# Recognition of an insect chemosensory protein by a helical minibinder

A phenylalanine, flanked by aliphatic side chains and bordered by lysines and glutamates, marked the site on the target, a chemosensory protein from Neoptera. An 82-residue minibinder faced it with its second and third helices. All structures and outcomes here were computed, not measured.

Target sequence: MSRLVVTESIPDALTNKCSKCSDKQKEGTKEVIHFLYQKKPEEWKLLQGKFDPENTYYENYKDELKQL

Starting binder: PEELIKRFERLLAILREKKEKYRDPEIQRKIEAQEDLVENMLEEVKENPDDPEVMEYLRLLHRIFSRVVPEMIEDWYNKKNN

Backbone model:
Amino acid sequence: MSRLVVTESIPDALTNKCSKCSDKQKEGTKEVIHFLYQKKPEEWKLLQGKFDPENTYYENYKDELKQL
Amino acid sequence: PEELIKRFERLLAILREKKEKYRDPEIQRKIEAQEDLVENMLEEVKENPDDPEVMEYLRLLHRIFSRVVPEMIEDWYNKKNN
Repeated sequence: MSRLVVTESIPDALTNKCSKCSDKQKEGTKEVIHFLYQKKPEEWKLLQGKFDPENTYYENYKDELKQL
Repeated sequence: PEELIKRFERLLAILREKKEKYRDPEIQRKIEAQEDLVENMLEEVKENPDDPEVMEYLRLLHRIFSRVVPEMIEDWYNKKNN
């Protein structure tokens, strides 16, 4: 059974809708990202700068992130 | 690697404490999803203790999760009870 490799899965979750994650991991990652975007802009910028430096995730998900 | 292992273990303990505190099944399920993510992060530390790129990512993830997840859980509880 394949194991989640966090260092590959978190960048994937930010750029590619977490294609390598289980359903549980997708839900958990999405909750953290939504909370960061809405409530923790400083921590969001750190995550984005490390894992999504080209702003790909934001451009792919900006409408979904703003609906809350 | 031992320091980061202990940091992730403390984060897991906080998650388990919150899970016992909040008896709502939906909140418990959401906390369990975070537990699963952190358990995988802890395993990654143990499996890759000498890889500086992996360790850099895991330290950042720990910083984010340790600051975000407890507040997020409290926000879930407050929204459900308001």

Each variant was made from the running best, and its mutations were carried forward only if it was predicted to bind better.

## 1. Arginine 63 to histidine

Binder Arg63, on helix 3, formed a salt bridge with target Glu43. The model suggested that histidine did not appreciably affect recognition. His63 only grazed target Glu43 and Leu46, so the bridge appeared dispensable.

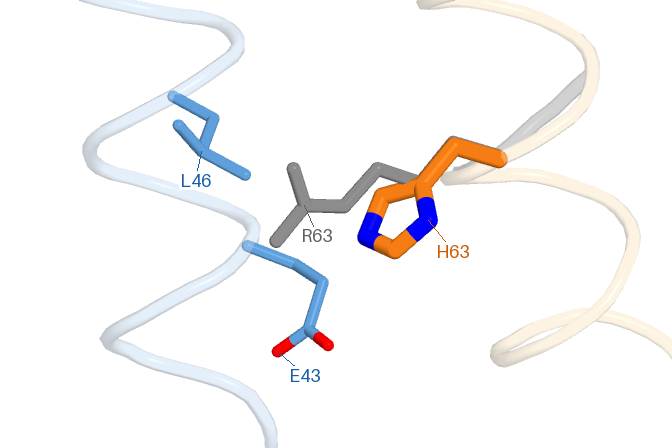
Arginine 63 (gray) to histidine (orange), with target Glu43 and Leu46 in blue. These views use one predicted model apiece and draw its polar contacts as dashes; the text goes by what most predictions agree on, which may be fewer bonds.

## 2. Aspartate 75 to glutamate

Binder Asp75, on helix 3, lay against the target's Phe35. With glutamate, predicted binding persisted essentially unchanged. Glu75 kept that contact and formed a salt bridge with target Lys39, perhaps too solvent-exposed to add much.

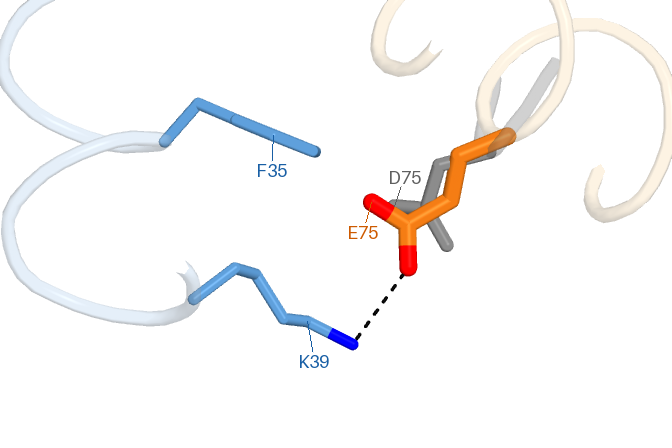
Aspartate 75 to glutamate, with target Phe35 and Lys39.

## 3. Glutamine 34 to glutamate, glutamate 43 to phenylalanine

On binder helix 2, Gln34 hydrogen-bonded to the backbone of target Gly28, while the binder's Glu43 had no lasting partner. Binding was expected to stay level with the running best. Glu34 still touched Gly28 without the hydrogen bond, which therefore seemed inessential, and Phe43 remained unengaged.

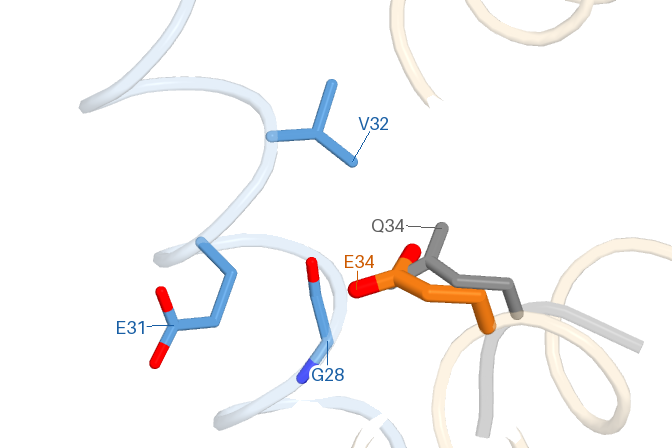
Glutamine 34 to glutamate, with target Gly28, Glu31 and Val32.

## 4. Tyrosine 57 to methionine, leucine 61 to isoleucine

On binder helix 3, Tyr57 touched target Thr7, Lys50 and Phe51, and Leu61 touched target Ile10 and Phe51. Carrying both mutations, the binder was predicted to attach about as firmly. Met57 gave up Lys50, and Ile61 gave up Phe51, suggesting that this patch tolerated some repacking.

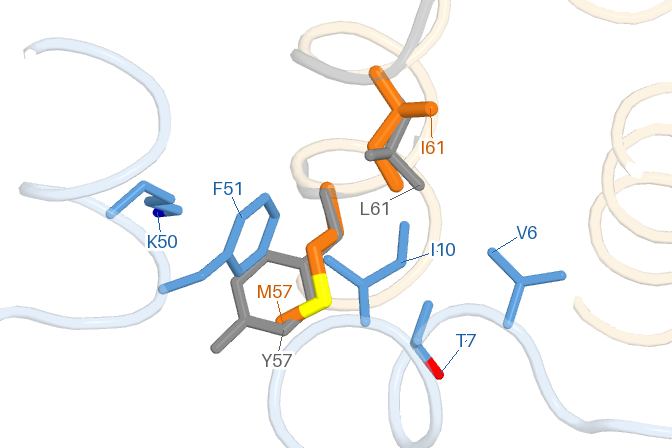
Tyrosine 57 to methionine and leucine 61 to isoleucine, with target Thr7, Ile10, Lys50 and Phe51.

## 5. Leucine 58 to glutamate

Binder Leu58, on helix 3, brushed target Val6. When glutamate was introduced, modelled binding held steady. Glu58 found no stable partner, the binder shifted, and its Tyr57 and Leu61 lost some packing. The contacts did not explain why this cost so little.

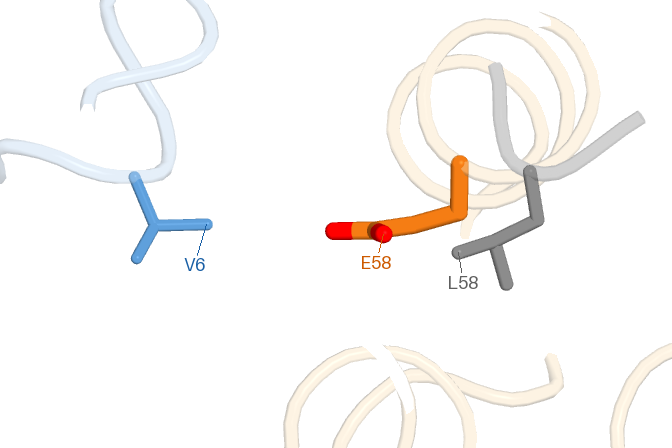
Leucine 58 to glutamate, with target Val6.

## 6. Asparagine 40 to aspartate

Binder Asn40, on helix 2, lightly touched target Leu4, Val6 and Gln25. The model suggested that aspartate enhanced recognition, and this variant became the running best. Asp40 formed a salt bridge with target Arg3, while binder Glu44 gained a hydrogen bond to target Thr7. Adding a complementary charge without extra bulk probably secured the target's N-terminal segment.

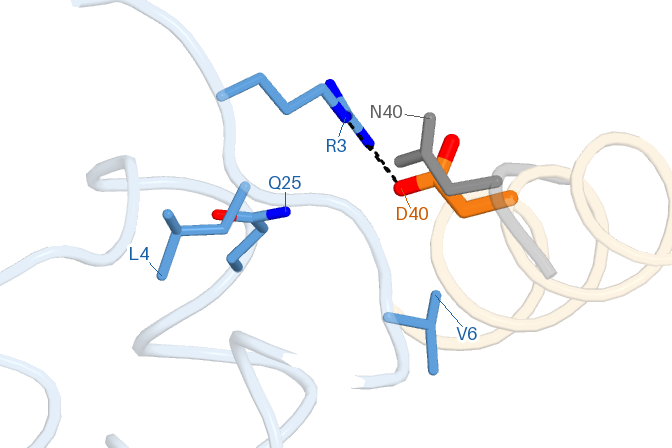
Asparagine 40 to aspartate, with target Arg3, Leu4, Val6 and Gln25.

## 7. Glutamine 34 to serine, methionine 72 to phenylalanine

Binder Gln34 bonded to the backbone of target Gly28, and Met72, on helix 3, rested against target Glu31, Val32 and Phe35. With both mutations applied, predicted binding weakened. Ser34 disengaged, and Phe72 missed Val32. A rigid ring may have fitted less well than flexible methionine, but neither mutation was tested alone.

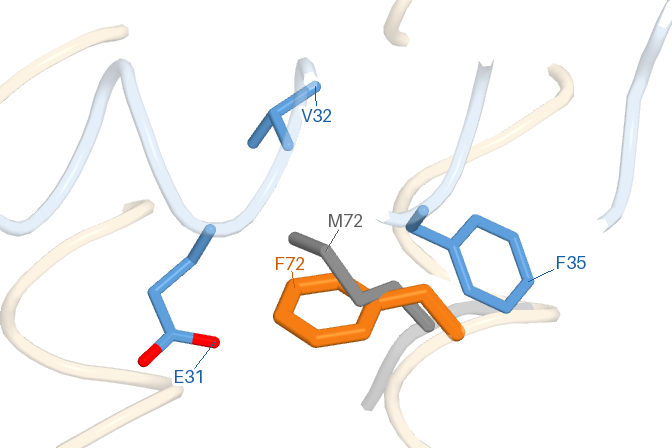
Methionine 72 to phenylalanine, with target Glu31, Val32 and Phe35.

## 8. Aspartate 40 to glutamine

Binder Asp40 paired with target Arg3. For the glutamine variant, binding was expected to decrease relative to the running best. Gln40 touched target Val6 and hydrogen-bonded to target Gln25, but the salt bridge was gone. Both neutral amides thus trailed aspartate, pointing to charge as the useful property.

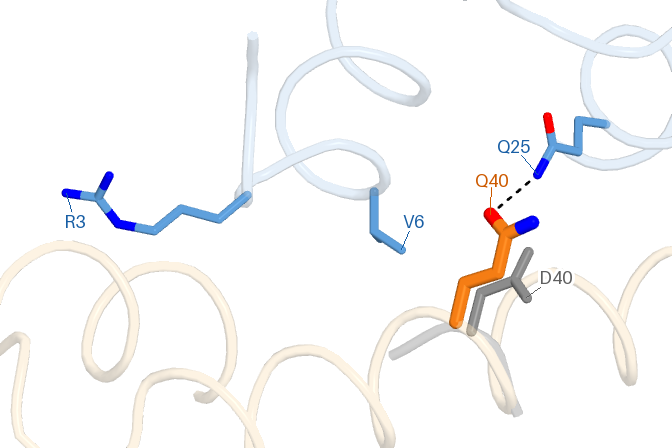
Aspartate 40 to glutamine, with target Arg3, Val6 and Gln25.

## 9. Glutamate 56 to glycine, aspartate 75 to tyrosine

On binder helix 3, Glu56 paired with target Lys50, while Asp75 touched target Phe35 and by now paired with target Lys39. Carrying both mutations, the binder was predicted to attach more firmly, and it became the running best. Gly56 made no lasting contact, Tyr75 lay against Phe35 and Lys39, and binder Trp76 gained a hydrogen bond to target Glu31. Aromatic packing plausibly outweighed the lost salt bridges, although the mutations' separate contributions remained unknown.

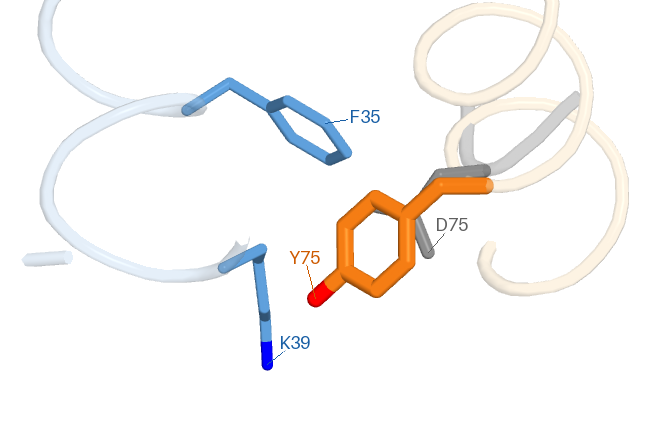
Aspartate 75 to tyrosine, with target Phe35 and Lys39.

## 10. Aspartate 36 to glutamate

Binder Asp36, on helix 2, formed a salt bridge with target Lys24. When glutamate was introduced, modelled binding declined sharply. Glu36 touched target Lys24 and Gln25 and hydrogen-bonded to target Ser22, but the bridge vanished, as did that between binder Asp40 and target Arg3. Since charge was conserved, the added length was probably responsible.

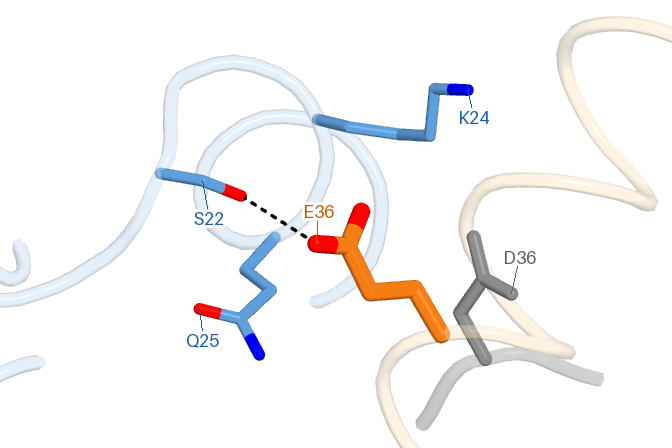
Aspartate 36 to glutamate, with target Ser22, Lys24 and Gln25.

## 11. Glutamate 44 to histidine

Binder Glu44, on helix 2, touched target Val5 and hydrogen-bonded to the backbone of target Val6 and Thr7 and to the Thr7 side chain. The model suggested that histidine greatly hindered recognition. His44 merely rested on Val6, and binder Asp40 lost target Arg3. An imidazole evidently could not replace a carboxylate, which can accept several hydrogen bonds at once.

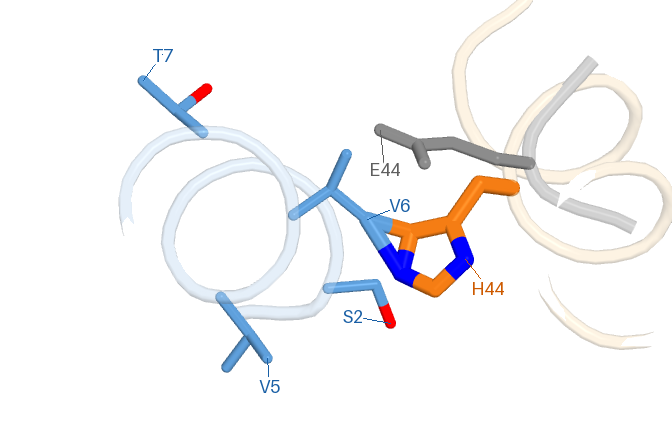
Glutamate 44 to histidine, with target Val5, Val6 and Thr7.

## 12. Leucine 60 to phenylalanine

Binder Leu60, on helix 3, leaned on target Lys50. With phenylalanine, predicted binding weakened. The ring reached target Leu46, Leu47, Lys50 and Phe51, but binder Val68 lost target Lys40, and binder Trp76 lost its hydrogen bond to target Glu31. The extra bulk may have unsettled contacts farther along the helix.

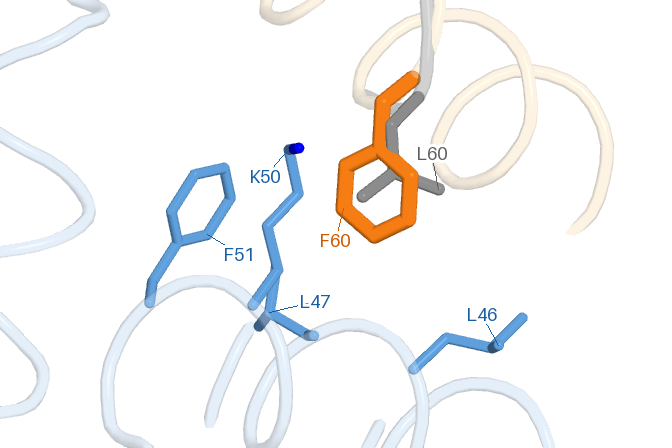
Leucine 60 to phenylalanine, with target Leu46, Leu47, Lys50 and Phe51.

## 13. Phenylalanine 65 to tryptophan

Binder Phe65, on helix 3, covered target Val32. Binding of the tryptophan variant was expected to fall far below that of the running best. Trp65 still met only Val32, while binder Asp40 lost target Arg3 and binder Val68 lost target Lys40 and Glu43. The larger ring probably acted as a wedge.

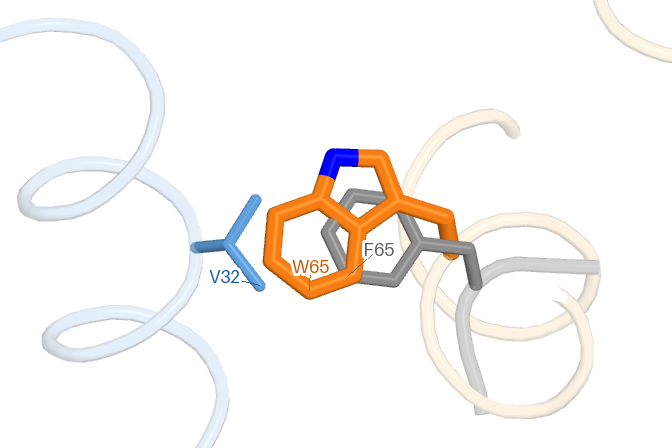
Phenylalanine 65 to tryptophan, with target Val32.

## 14. Leucine 37 to tyrosine

Binder Leu37, on helix 2, touched target Val6. Carrying tyrosine, the binder was predicted to attach less firmly. Tyr37 spread across target Val6, Ile10, Gln25, Gly28 and Thr29 and hydrogen-bonded to Ser9 and Thr29, while binder Trp76 lost its bond to target Glu31. These richer contacts did not readily explain the decline, though crowding was possible.

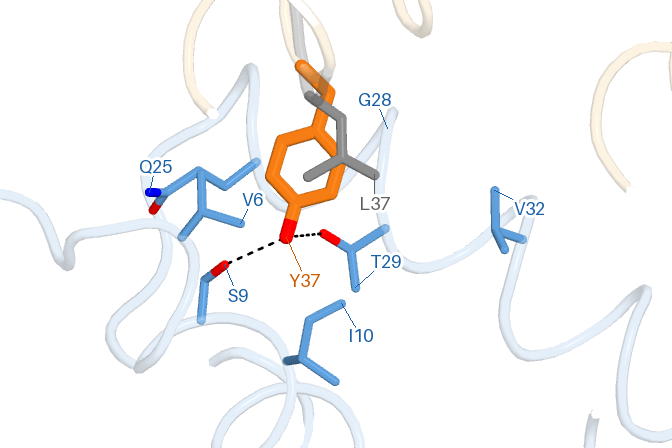
Leucine 37 to tyrosine, with target Val6, Ser9, Ile10, Gln25, Gly28 and Thr29.

## 15. Methionine 41 to alanine, leucine 58 to phenylalanine

Binder Met41, on helix 2, rested on target Val6, and binder Leu58 now touched target Thr7. When both mutations were introduced, modelled binding declined steeply. Ala41 fell out of contact, while Phe58 reached Val6 and Thr7. Lost methionine packing, the added ring, or both could have been responsible.

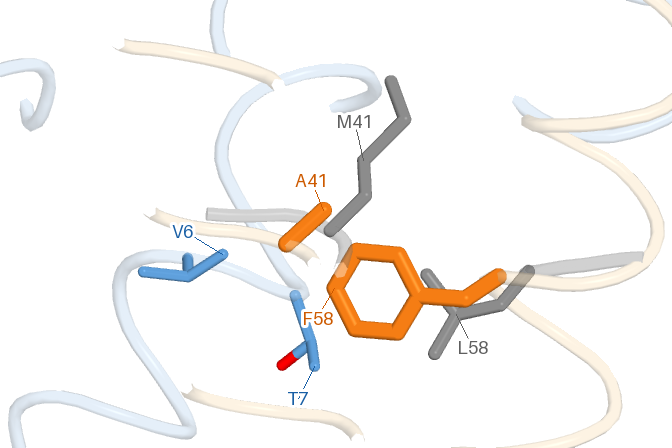
Methionine 41 to alanine and leucine 58 to phenylalanine, with target Val6 and Thr7.

## 16. Tyrosine 57 to glutamine

Binder Tyr57 lay against target Thr7, Lys50 and Phe51. The model suggested that glutamine enhanced recognition, and the mutation was kept. Gln57 retained Thr7 and Phe51 and released Lys50. Methionine had done likewise in variant 4, in a different background and without benefit, so contacts alone did not explain the gain.

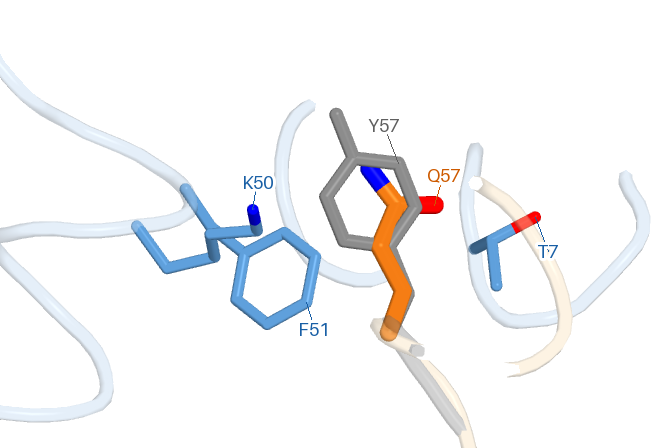
Tyrosine 57 to glutamine, with target Thr7, Lys50 and Phe51.

## What the target wants from a binder

Variant 16 was the best overall and was predicted to bind far better than the start. It carried asparagine 40 to aspartate, glutamate 56 to glycine, tyrosine 57 to glutamine and aspartate 75 to tyrosine.

Final binder: PEELIKRFERLLAILREKKEKYRDPEIQRKIEAQEDLVEDMLEEVKENPDDPEVMGQLRLLHRIFSRVVPEMIEYWYNKKNN

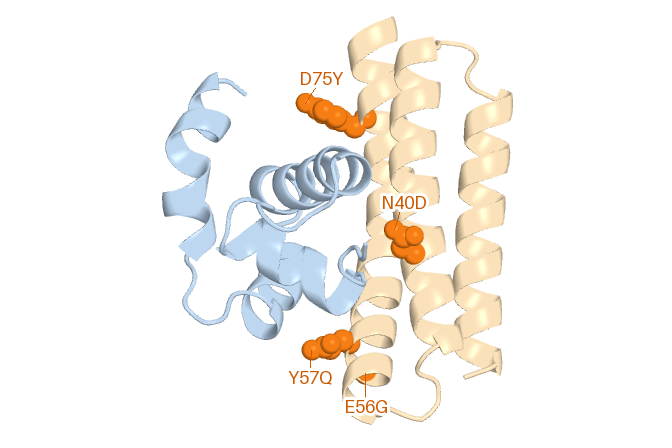
The final complex, with the target pale blue, the binder pale orange and side chains that differ from the start as orange spheres.

On binder helix 2, the predictions favored precisely placed carboxylates: a short Asp36 for target Lys24, Asp40 for target Arg3, and Glu44 for the target backbone at Val6 and Thr7. Binder Leu37 and Met41 supplied nonpolar cover for that valine.

On binder helix 3, they favored keeping Leu60 by target Lys50 and Phe65 on target Val32, with glutamine at 57 near target Thr7 and Phe51. Around target Phe35 they favored a flexible Met72 and an aromatic Tyr75, though both inferences rested on paired mutations. The salt bridges from binder positions 56 and 63 appeared expendable.

The predictions disfavored lengthening the binder's acid at 36, replacing those at 40 or 44, and placing larger aromatic side chains at 37, 60 or 65. Extra local contact often came with losses elsewhere and was by itself a poor guide to predicted binding.